# Reading an interface one mutation at a time: a minibinder on a winged helix-turn-helix domain

One lysine stands out on this target: a positive charge on a helix, with nonpolar side chains beside it and several acids further along. The target is the ArnR1-like winged helix-turn-helix domain-containing protein from a Nitrososphaeraceae archaeon, and the binder is a 77-residue minibinder built from helices.

Target sequence: MEVPGKHVKIIRHRGPHRENYEIVNDILQFVASKYNCNRAEVTFAASLTYGQQKRYMGFLTHMGLILISSESDYFKGYEISQLGRKYLQVFAEIEDDLRPAG

Starting binder sequence: RFRRILREFKEILEEIIESGGSDEDLNRIARLAIRYIRDATEAFAKTGSSDEAEKRFLAYVLKRLIDEGFDAYDEDQ

Folding the sequences together gives this model.
């Protein structure tokens, strides 16, 4: 990918920023795709800054959309909750209508 | 198809209310979203709008729910 800023992004057709609902979807899709993923994996998959990582993972855990599947002093793994899977199902049904320009 | 989407979205909101039991901001936001869905359903029934128009409104409500949830979460930090 040829996006300036030194990150390899696999998400296409992005503007300069993502709205909250887009970032939430990117995170949840990745967490749903891999059991017990860690913060670094999520950060790379969803193209998060350090601040976004803390804010979004905190929010999603607080809302119950993701769960901590394992934790130690040096590791925290995540999995998607039933609520998170319901979010993805609804998102997929209305995805084309979420974008501003279609 | 649209009724299934409404059911899934309502289930999300109900889960948020249950899981956020002591969190008044999250509960308020979820109840507001349920009100939006009810009002939109009534309005669409009166005008005979298309499934696509109803999906577009649901997408708007989803965006608002997430943004309002983040605003409440950020204030709690």
């Amino acid at each position: 990918m040829e996006v300036p800023g030194k990150h390899v992004k696999i998400i296409r057709h992005r503007g300069p920023h993502r709205e909250n609902y887009e970032i939430v979807n990117d995170i949840l899709q990745f967490v749903a795709s891999k059991y017990n993923c860690n913060r670094a994996e999520v950060t790379f998959a969803a193209s998060l800054t350090y601040g976004q990582q803390k804010r979004y993972m905190g929010f999603l855990t607080h809302m119950g959309l993701i769960l901590i599947s394992s934790e130690s002093d040096y590791f925290k793994g995540y999995e998607i909750s039933q609520l998170g899977r319901k979010y993805l199902q609804v998102f997929a049904e209305i995805e084309d209508d979420l974008r501003p320009a279609g | 198809r649209f009724r299934r989407i409404l059911r899934e979205f309502k289930e999300i909101l109900e889960e948020i209310i249950e899981s956020g039991g002591s969190d008044e901001d999250l509960n308020r936001i979820a109840r507001l979203a349920i009100r939006y869905i009810r009002d939109a359903t009534e309005a669409f029934a009166k005008t005979g709008s298309s499934d696509e128009a109803e999906k577009r409104f649901l997408a708007y409500v989803l965006k608002r729910l997430i943004d309002e949830g983040f605003d409440a979460y950020d204030e709690d930090q």

That lysine is the target's Lys86. Leu83, Tyr87 and Val90 lie near it, followed by Glu93, Ile94 and Asp97. A second region of the target's site holds Asn20, Tyr21, Arg55, Tyr56, Phe59 and Met63. In the starting design, binder helix 1 ran along the Lys86 region, while binder helix 3 reached from Ile94 across to Arg55 and Phe59.

Each variant below carried one or more mutations and was compared with the template, meaning the best design so far. A variant that improved on the template replaced it. Structures and outcomes alike are what a structure prediction model expects, not measurements, and real binding may differ.

## 1. L58E

Leu58 sits on binder helix 3, where it packed against the target's Ile94. The mutation replaced this nonpolar side chain with a negatively charged one.

The variant was predicted to be strongly deleterious, and the template stayed as it was. The model could not settle on a placement for the binder, so there were no new contacts to read. A likely reason is that a charged glutamate is a poor partner for nonpolar Ile94, in a stretch of the target that already carries acids.

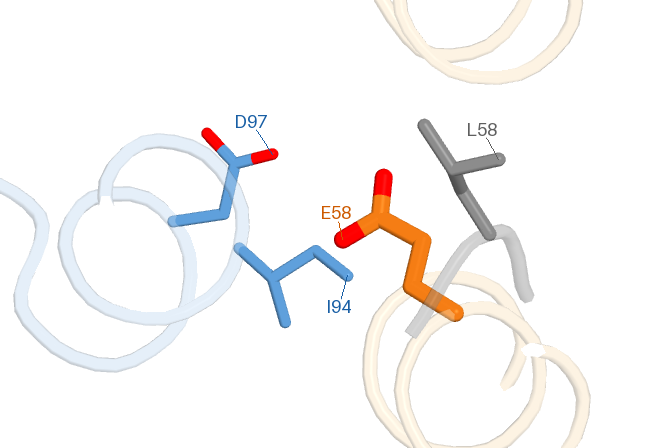
L58E on the binder, with the old side chain in gray, the new one in orange and the target's Ile94 and Asp97 in blue. Each close-up shows one of several predicted models, with close polar atoms joined by dashes; the text follows the consensus of the predictions, so the two can differ.

## 2. I5M, I12L, E15L, S19Q

All four mutations lay on binder helix 1. Ile5 packed on the target's Glu93, and Ile12 on Leu83, Lys86, Tyr87 and Val90. Glu15 packed on Leu83 and formed a salt bridge with Lys86, while Ser19 only grazed Met63.

Together, the mutations were predicted to improve binding, and this variant became the template. Met5 and Leu12 kept their predecessors' contacts. Leu15 gave up the salt bridge but still packed on the target's Leu83 and Lys86, and Gln19 made only slight contact with Leu83. Elsewhere, the binder's Lys63 gained a salt bridge with the target's Glu19. Extra nonpolar surface at position 15 may have helped, but the four mutations were not separated.

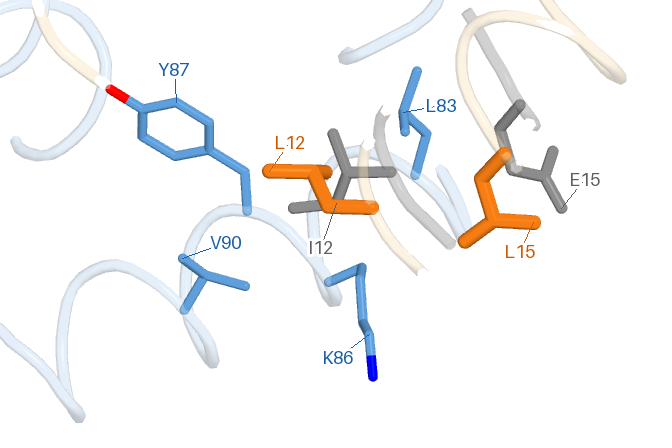
I12L and E15L on the binder, beside the target's Leu83, Lys86, Tyr87 and Val90.

## 3. K63H, D74S

Both positions are on binder helix 3. Lys63 packed on the target's Tyr21 and held the salt bridge with Glu19; Asp74 formed a salt bridge with the target's Arg55.

This pair was predicted to impair binding, so the template was kept. His63 still packed on Tyr21 but lost the salt bridge to Glu19, and Ser74 had only marginal contact with Arg55. The loss of two charge pairs is a plausible cause, though the variant cannot say which mattered more.

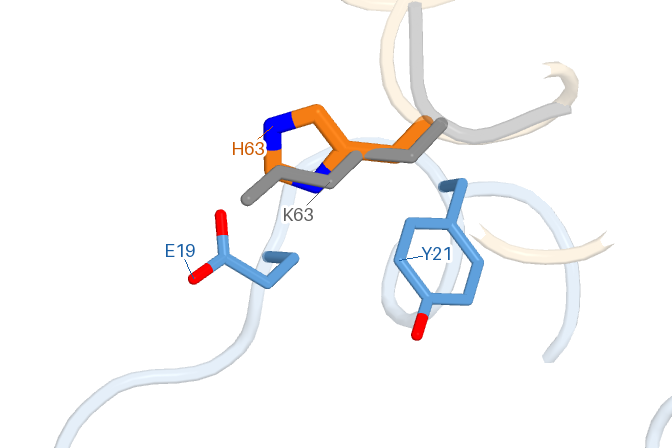
K63H on the binder, beside the target's Glu19 and Tyr21.

## 4. E8R, F9R, F70Y

On binder helix 1, Glu8 formed a salt bridge with the target's Lys86 and a hydrogen bond with Gln89, and Phe9 packed on Val90. On helix 3, Phe70 packed among the target's Asn20, Val24, Arg55, Tyr56 and Phe59.

Binding was predicted to diminish greatly, and the template did not change. The binder again had no reliable placement, so its contacts cannot be compared. One likely contributor is charge: E8R put a positive side chain where a negative one had faced Lys86. The share owed to each mutation remains unknown.

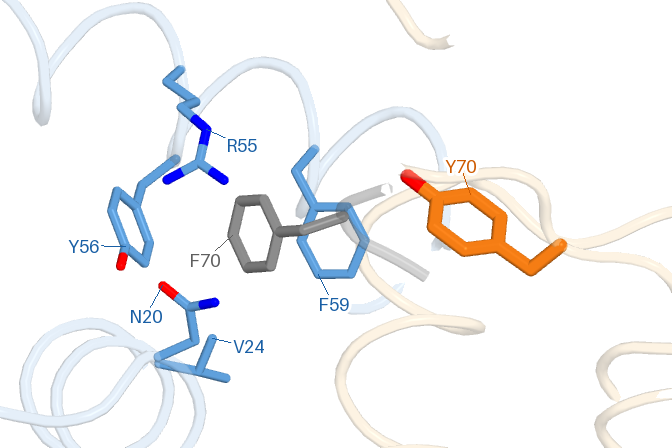
F70Y, with the variant laid onto the earlier design's pose, beside the target's Asn20, Val24, Arg55, Tyr56 and Phe59.

## 5. F9L, F70V, Y73W

This variant changed three aromatic residues of the binder. Phe9 packed on the target's Val90, Phe70 filled the region around Asn20, Val24, Arg55, Tyr56 and Phe59, and Tyr73 packed on Gly58, Phe59 and His62.

The combination was predicted to be strongly deleterious, leaving the template in place. Leu9 still met Val90, and Trp73 added Arg55 to its contacts, but Val70 no longer reached Val24. Contacts from the binder's Leu12, Leu15 and Leu62 to the target helix around Lys86 also thinned. Valine is much smaller than phenylalanine, which may have left the region around position 70 less well filled.

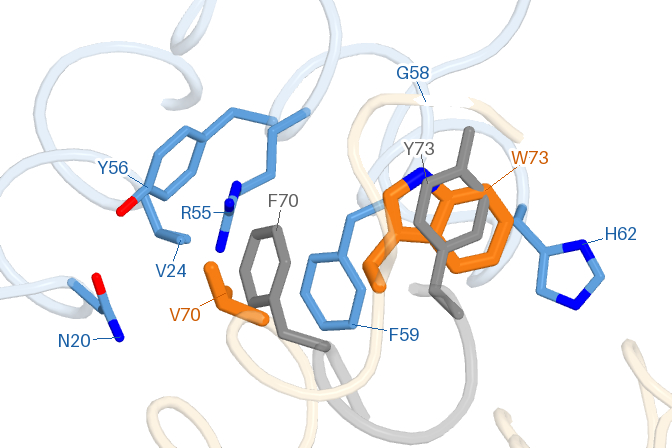
F70V and Y73W on the binder, beside the target's Asn20, Val24, Arg55, Tyr56, Gly58, Phe59 and His62.

## 6. L12F, A59L

Leu12, on binder helix 1, packed on the target's Leu83, Lys86, Tyr87 and Val90. Ala59, on helix 3, packed on Leu98.

The two mutations together were predicted to be beneficial, and the variant became the new template. Phe12 kept Leu83, Lys86 and Tyr87 and exchanged Val90 for Leu65. Leu59 left Leu98 and packed on the target's Tyr21 and Ile94 instead. Both new side chains are larger and nonpolar, which probably suits these neighbors, although neither mutation was tested alone.

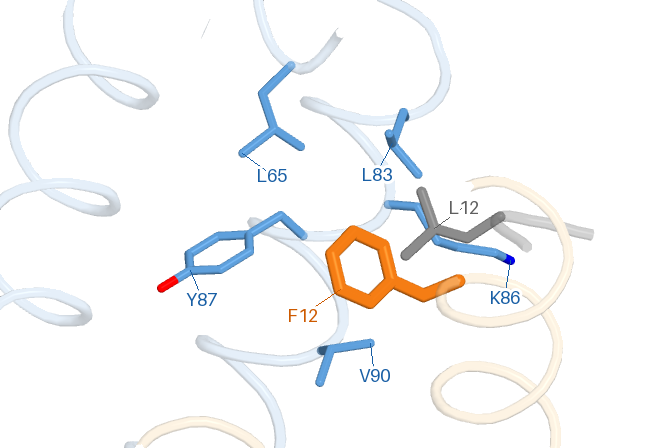
L12F on the binder, beside the target's Leu65, Leu83, Lys86, Tyr87 and Val90.

## 7. D74A

Asp74, near the end of binder helix 3, formed a salt bridge with the target's Arg55. Here it was the only position changed.

The mutation was predicted to be neutral, and the template was retained. Ala74 had no lasting contact with the target. The salt bridge therefore seems to have added little overall in this template, perhaps because both charges interact well with water when apart.

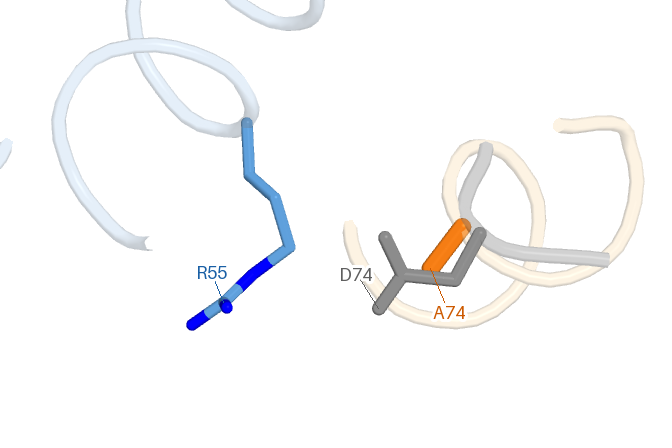
D74A on the binder, beside the target's Arg55.

## 8. M5N, L26A, F57Y, L59F

Met5 packed on the target's Glu93, Leu26 on Met63, and Leu59 on Tyr21 and Ile94. The binder's Phe57 had no steady contact with the target.

As a group, these mutations were predicted to impair binding, so the earlier template stood. Asn5 hardly met Glu93, Ala26 lost Met63, and Tyr57 remained without a steady partner. Phe59 kept both of Leu59's contacts. The smaller Ala26 and the polar Asn5 offer less nonpolar surface, a reasonable but unisolated explanation.

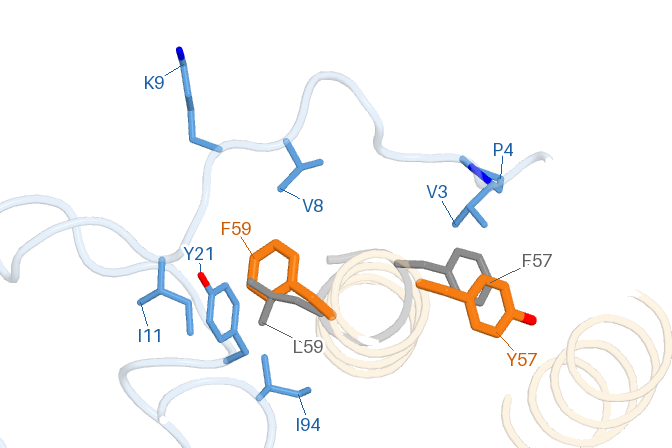
L59F and F57Y on the binder, beside the target's Val3, Pro4, Val8, Lys9, Ile11, Tyr21 and Ile94.

## 9. E8D

In the current template, Glu8 on binder helix 1 lay close to the target's Glu93, a pairing of like charges. The mutation kept the negative charge but shortened the side chain.

E8D was predicted to improve binding and was carried forward in the template. Asp8 formed a hydrogen bond with the target's Gln89 and packed on Glu93, while the like charges stayed close. The new hydrogen bond may have outweighed that repulsion.

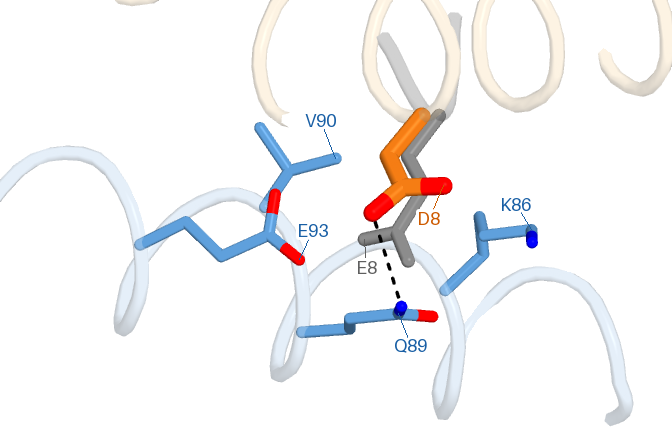
E8D on the binder, beside the target's Lys86, Gln89, Val90 and Glu93.

## 10. I16L, D67N

Ile16 on binder helix 1 packed on the target's Met63 and Leu83. Asp67 on helix 3 had a hydrogen bond with Asn20 but sat near the like charge of Glu19.

The effect was predicted to be neutral, and the template was unchanged. Leu16 kept both contacts. Asn67 kept its hydrogen bond and, being uncharged, no longer opposed Glu19. Elsewhere, the binder's Leu65 gained contact with the target's Met63 as the binder's Leu15 lost Leu83. These small exchanges may simply have balanced.

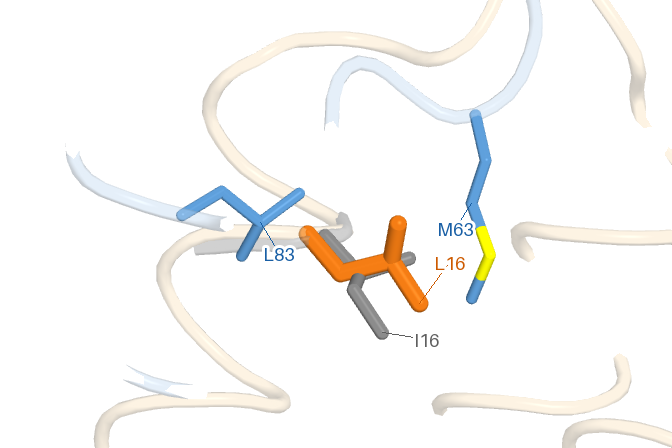
I16L on the binder, beside the target's Met63 and Leu83.

## 11. F9W, L26V, L62I, I66M

Four nonpolar binder residues were changed. Phe9 packed on the target's Val90 and Ile94, Leu26 on Met63, Leu62 on Tyr21 and Tyr87, and Ile66 on Asn20, Tyr21, Met63 and Tyr87.

The variant was predicted to diminish binding severely and did not replace the template. Trp9, Val26 and Ile62 kept their predecessors' contacts, while Met66 lost Met63. Beyond the mutated positions, Phe12 lost Leu65, Ile16 lost Met63 and Lys63 lost its salt bridge with Glu19. These losses fit the direction of the result but do not clearly explain its size.

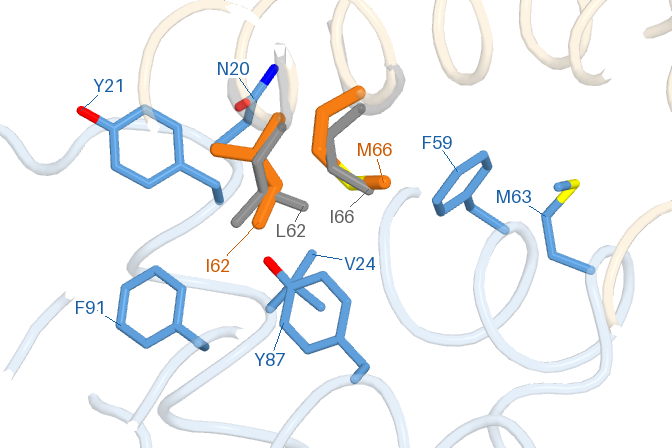
I66M and L62I on the binder, beside the target's Asn20, Tyr21, Val24, Phe59, Met63, Tyr87 and Phe91.

## 12. M5K, D8K, K63D, Y73T

Met5 packed on the target's Glu93. Asp8 also packed there, near a like charge, and had a hydrogen bond with Gln89. Lys63 joined Glu19 in a salt bridge and packed on Tyr21, and Tyr73 packed on Gly58, Phe59 and His62.

This set was predicted to be strongly deleterious, and the template remained. Lys5 gained a salt bridge with the target's Asp97, but Lys8 lost the hydrogen bond to Gln89. Asp63 formed hydrogen bonds with Asn20 yet now faced Glu19 with a like charge. Thr73 kept Tyr73's three contacts. Reversing the charge opposite Glu19 is one likely source of harm among several changes.

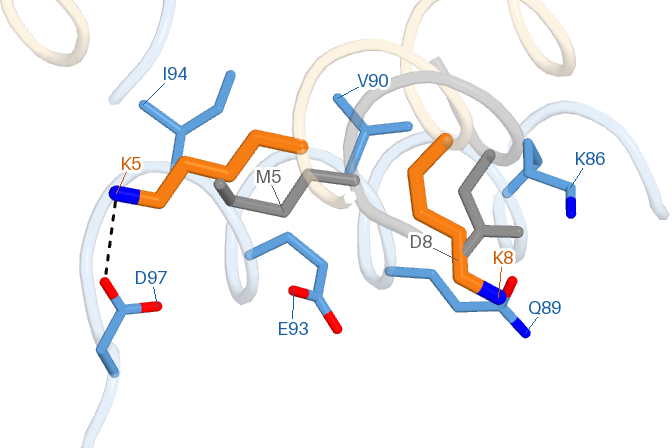
D8K and M5K on the binder, beside the target's Lys86, Gln89, Val90, Glu93, Ile94 and Asp97.

## 13. E11D

Glu11 on binder helix 1 packed on the target's Lys86 and formed a salt bridge with it. The mutation kept the charge on a shorter side chain.

It was predicted to be neutral, so the template carried on. Asp11 had only slight contact with Lys86, and the binder's Leu15 exchanged Lys86 for Gln82. The shorter acid probably reached Lys86 less well, but that appeared to cost little overall.

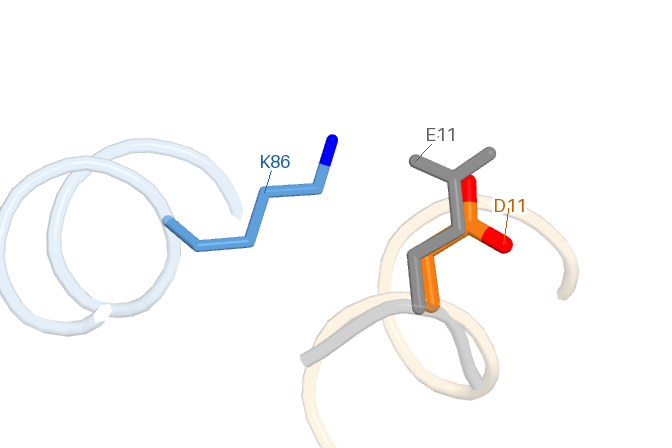
E11D on the binder, beside the target's Lys86.

## 14. F9Q

Phe9 on binder helix 1 packed on the target's Val90 and Ile94. This single mutation replaced its aromatic ring with a polar side chain.

F9Q was predicted to impair binding, and Phe9 stayed in the template. Gln9 still packed on Val90 but lost Ile94, and the binder's Leu62 lost Tyr21. Glutamine's polarity is probably a poor match for these two nonpolar target residues.

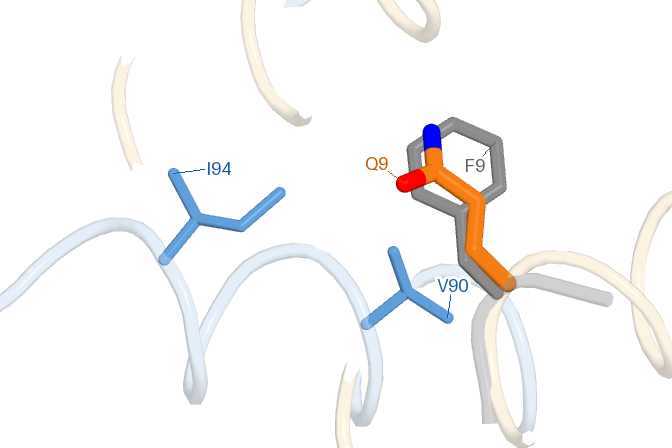
F9Q on the binder, beside the target's Val90 and Ile94.

## 15. G20S, I66M, D67N

Gly20 had no steady contact with the target. Ile66 packed on the target's Asn20, Tyr21, Met63 and Tyr87, and Asp67 paired a hydrogen bond to Asn20 with a like charge near Glu19.

Binding was predicted to diminish, and the template was not updated. Ser20 still had no steady contact, and Asn67 kept the hydrogen bond. Met66 lost Asn20 but gained Val24 and Phe59. The contacts do not explain this result.

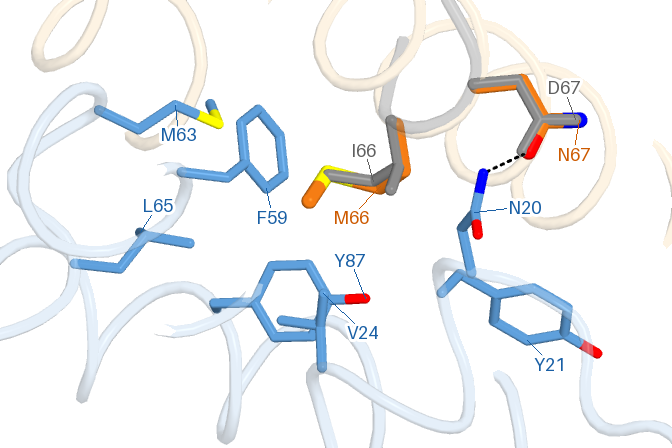
I66M and D67N on the binder, beside the target's Asn20, Tyr21, Val24, Phe59, Met63, Leu65 and Tyr87.

## 16. I37V, D67N, G69L

Ile37 on binder helix 2 had no steady contact with the target. On helix 3, Asp67 had its hydrogen bond to Asn20 and its like charge near Glu19, and Gly69 made only faint contact with Phe59.

The variant was predicted to be beneficial and became the template. Val37 remained away from the target, Asn67 kept the hydrogen bond without the like charge, and Leu69 packed on the target's Phe59 and Met63. Some contacts from Phe12, Leu15 and Ile66 also shifted. Leucine's added nonpolar surface is a likely contributor, though the three mutations arrived together.

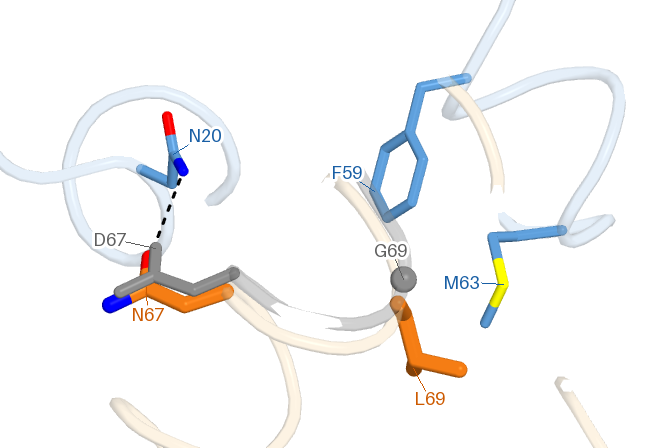
D67N and G69L on the binder, beside the target's Asn20, Phe59 and Met63.

## 17. R1K, F9Y, E52D, F70Q

Arg1 and Glu52 had no steady contact with the target. Phe9 packed on Val90 and Ile94, and Phe70 on Asn20, Arg55, Tyr56 and Phe59.

These mutations were predicted to be strongly deleterious together, and the template held. Lys1 stayed free of the target, Asp52 came only marginally near Asp97, and Tyr9 kept both of Phe9's contacts. Gln70 formed hydrogen bonds with the target's Asn20 and Tyr56 and still packed on Arg55, Tyr56 and Phe59. Losing an aromatic, nonpolar side chain at position 70 may have cost more than those hydrogen bonds returned.

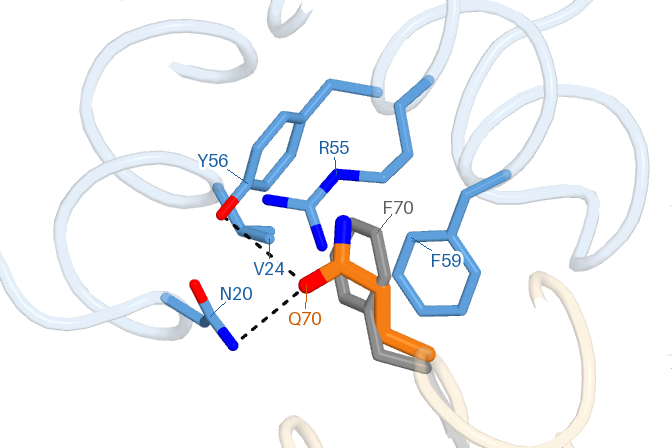
F70Q on the binder, beside the target's Asn20, Val24, Arg55, Tyr56 and Phe59.

## The final design

The best design was the variant with I37V, D67N and G69L, built on the earlier gains. It was predicted to bind far better than the starting design.

Final binder sequence: RFRRMLRDFKEFLELIIEQGGSDEDLNRIARLAIRYVRDATEAFAKTGSSDEAEKRFLLYVLKRLINELFDAYDEDQ

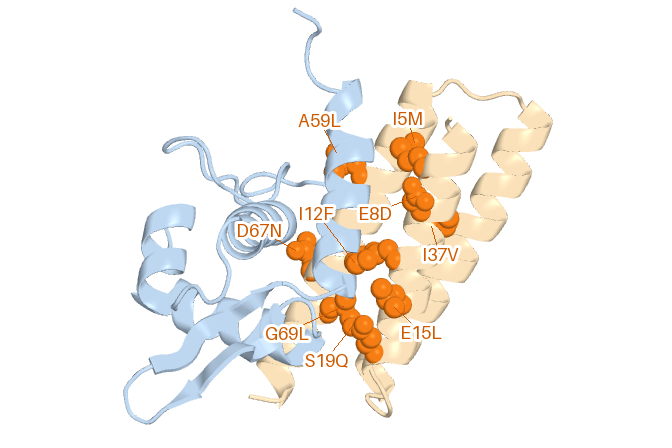
The whole final complex, with the target in pale blue, the binder in pale orange and the side chains that differ from the start as orange spheres.

## What this target wants from a binder

On binder helix 1, the predictions favor a nonpolar face flanked by acids. Phe9 should stay: F9Q alone impaired predicted binding, and the other replacements appeared only in failing groups. Large nonpolar residues at positions 12 and 15 are favored near the target's Leu83, Lys86 and Tyr87, though their gains came in combinations. Asp8 has firmer support, since E8D was tested alone. At position 11, glutamate and aspartate performed about equally.

On binder helix 3, position 58 should be nonpolar against the target's Ile94; a glutamate there was strongly deleterious by itself. Leu59 and Leu69 both arrived in beneficial groups, so their support is good but shared. Phe70 is best kept within the region formed by Asn20, Arg55, Tyr56 and Phe59, because tyrosine, valine and glutamine all featured in strongly deleterious groups. Tyr73 and Ile66 also merit caution, as their replacements appeared only in failing groups.

For charge, a lysine at position 63 suits the target's Glu19, while histidine and aspartate there belonged to variants that fared worse. Asn67 can keep a hydrogen bond to the target's Asn20 without placing a like charge near Glu19, but its outcomes varied with its companions. Asp74 appears optional, despite its salt bridge with Arg55.

The predictions therefore favor filling the nonpolar regions first, matching charges at their edges, and avoiding acids against Ile94 or polar replacements for Phe9.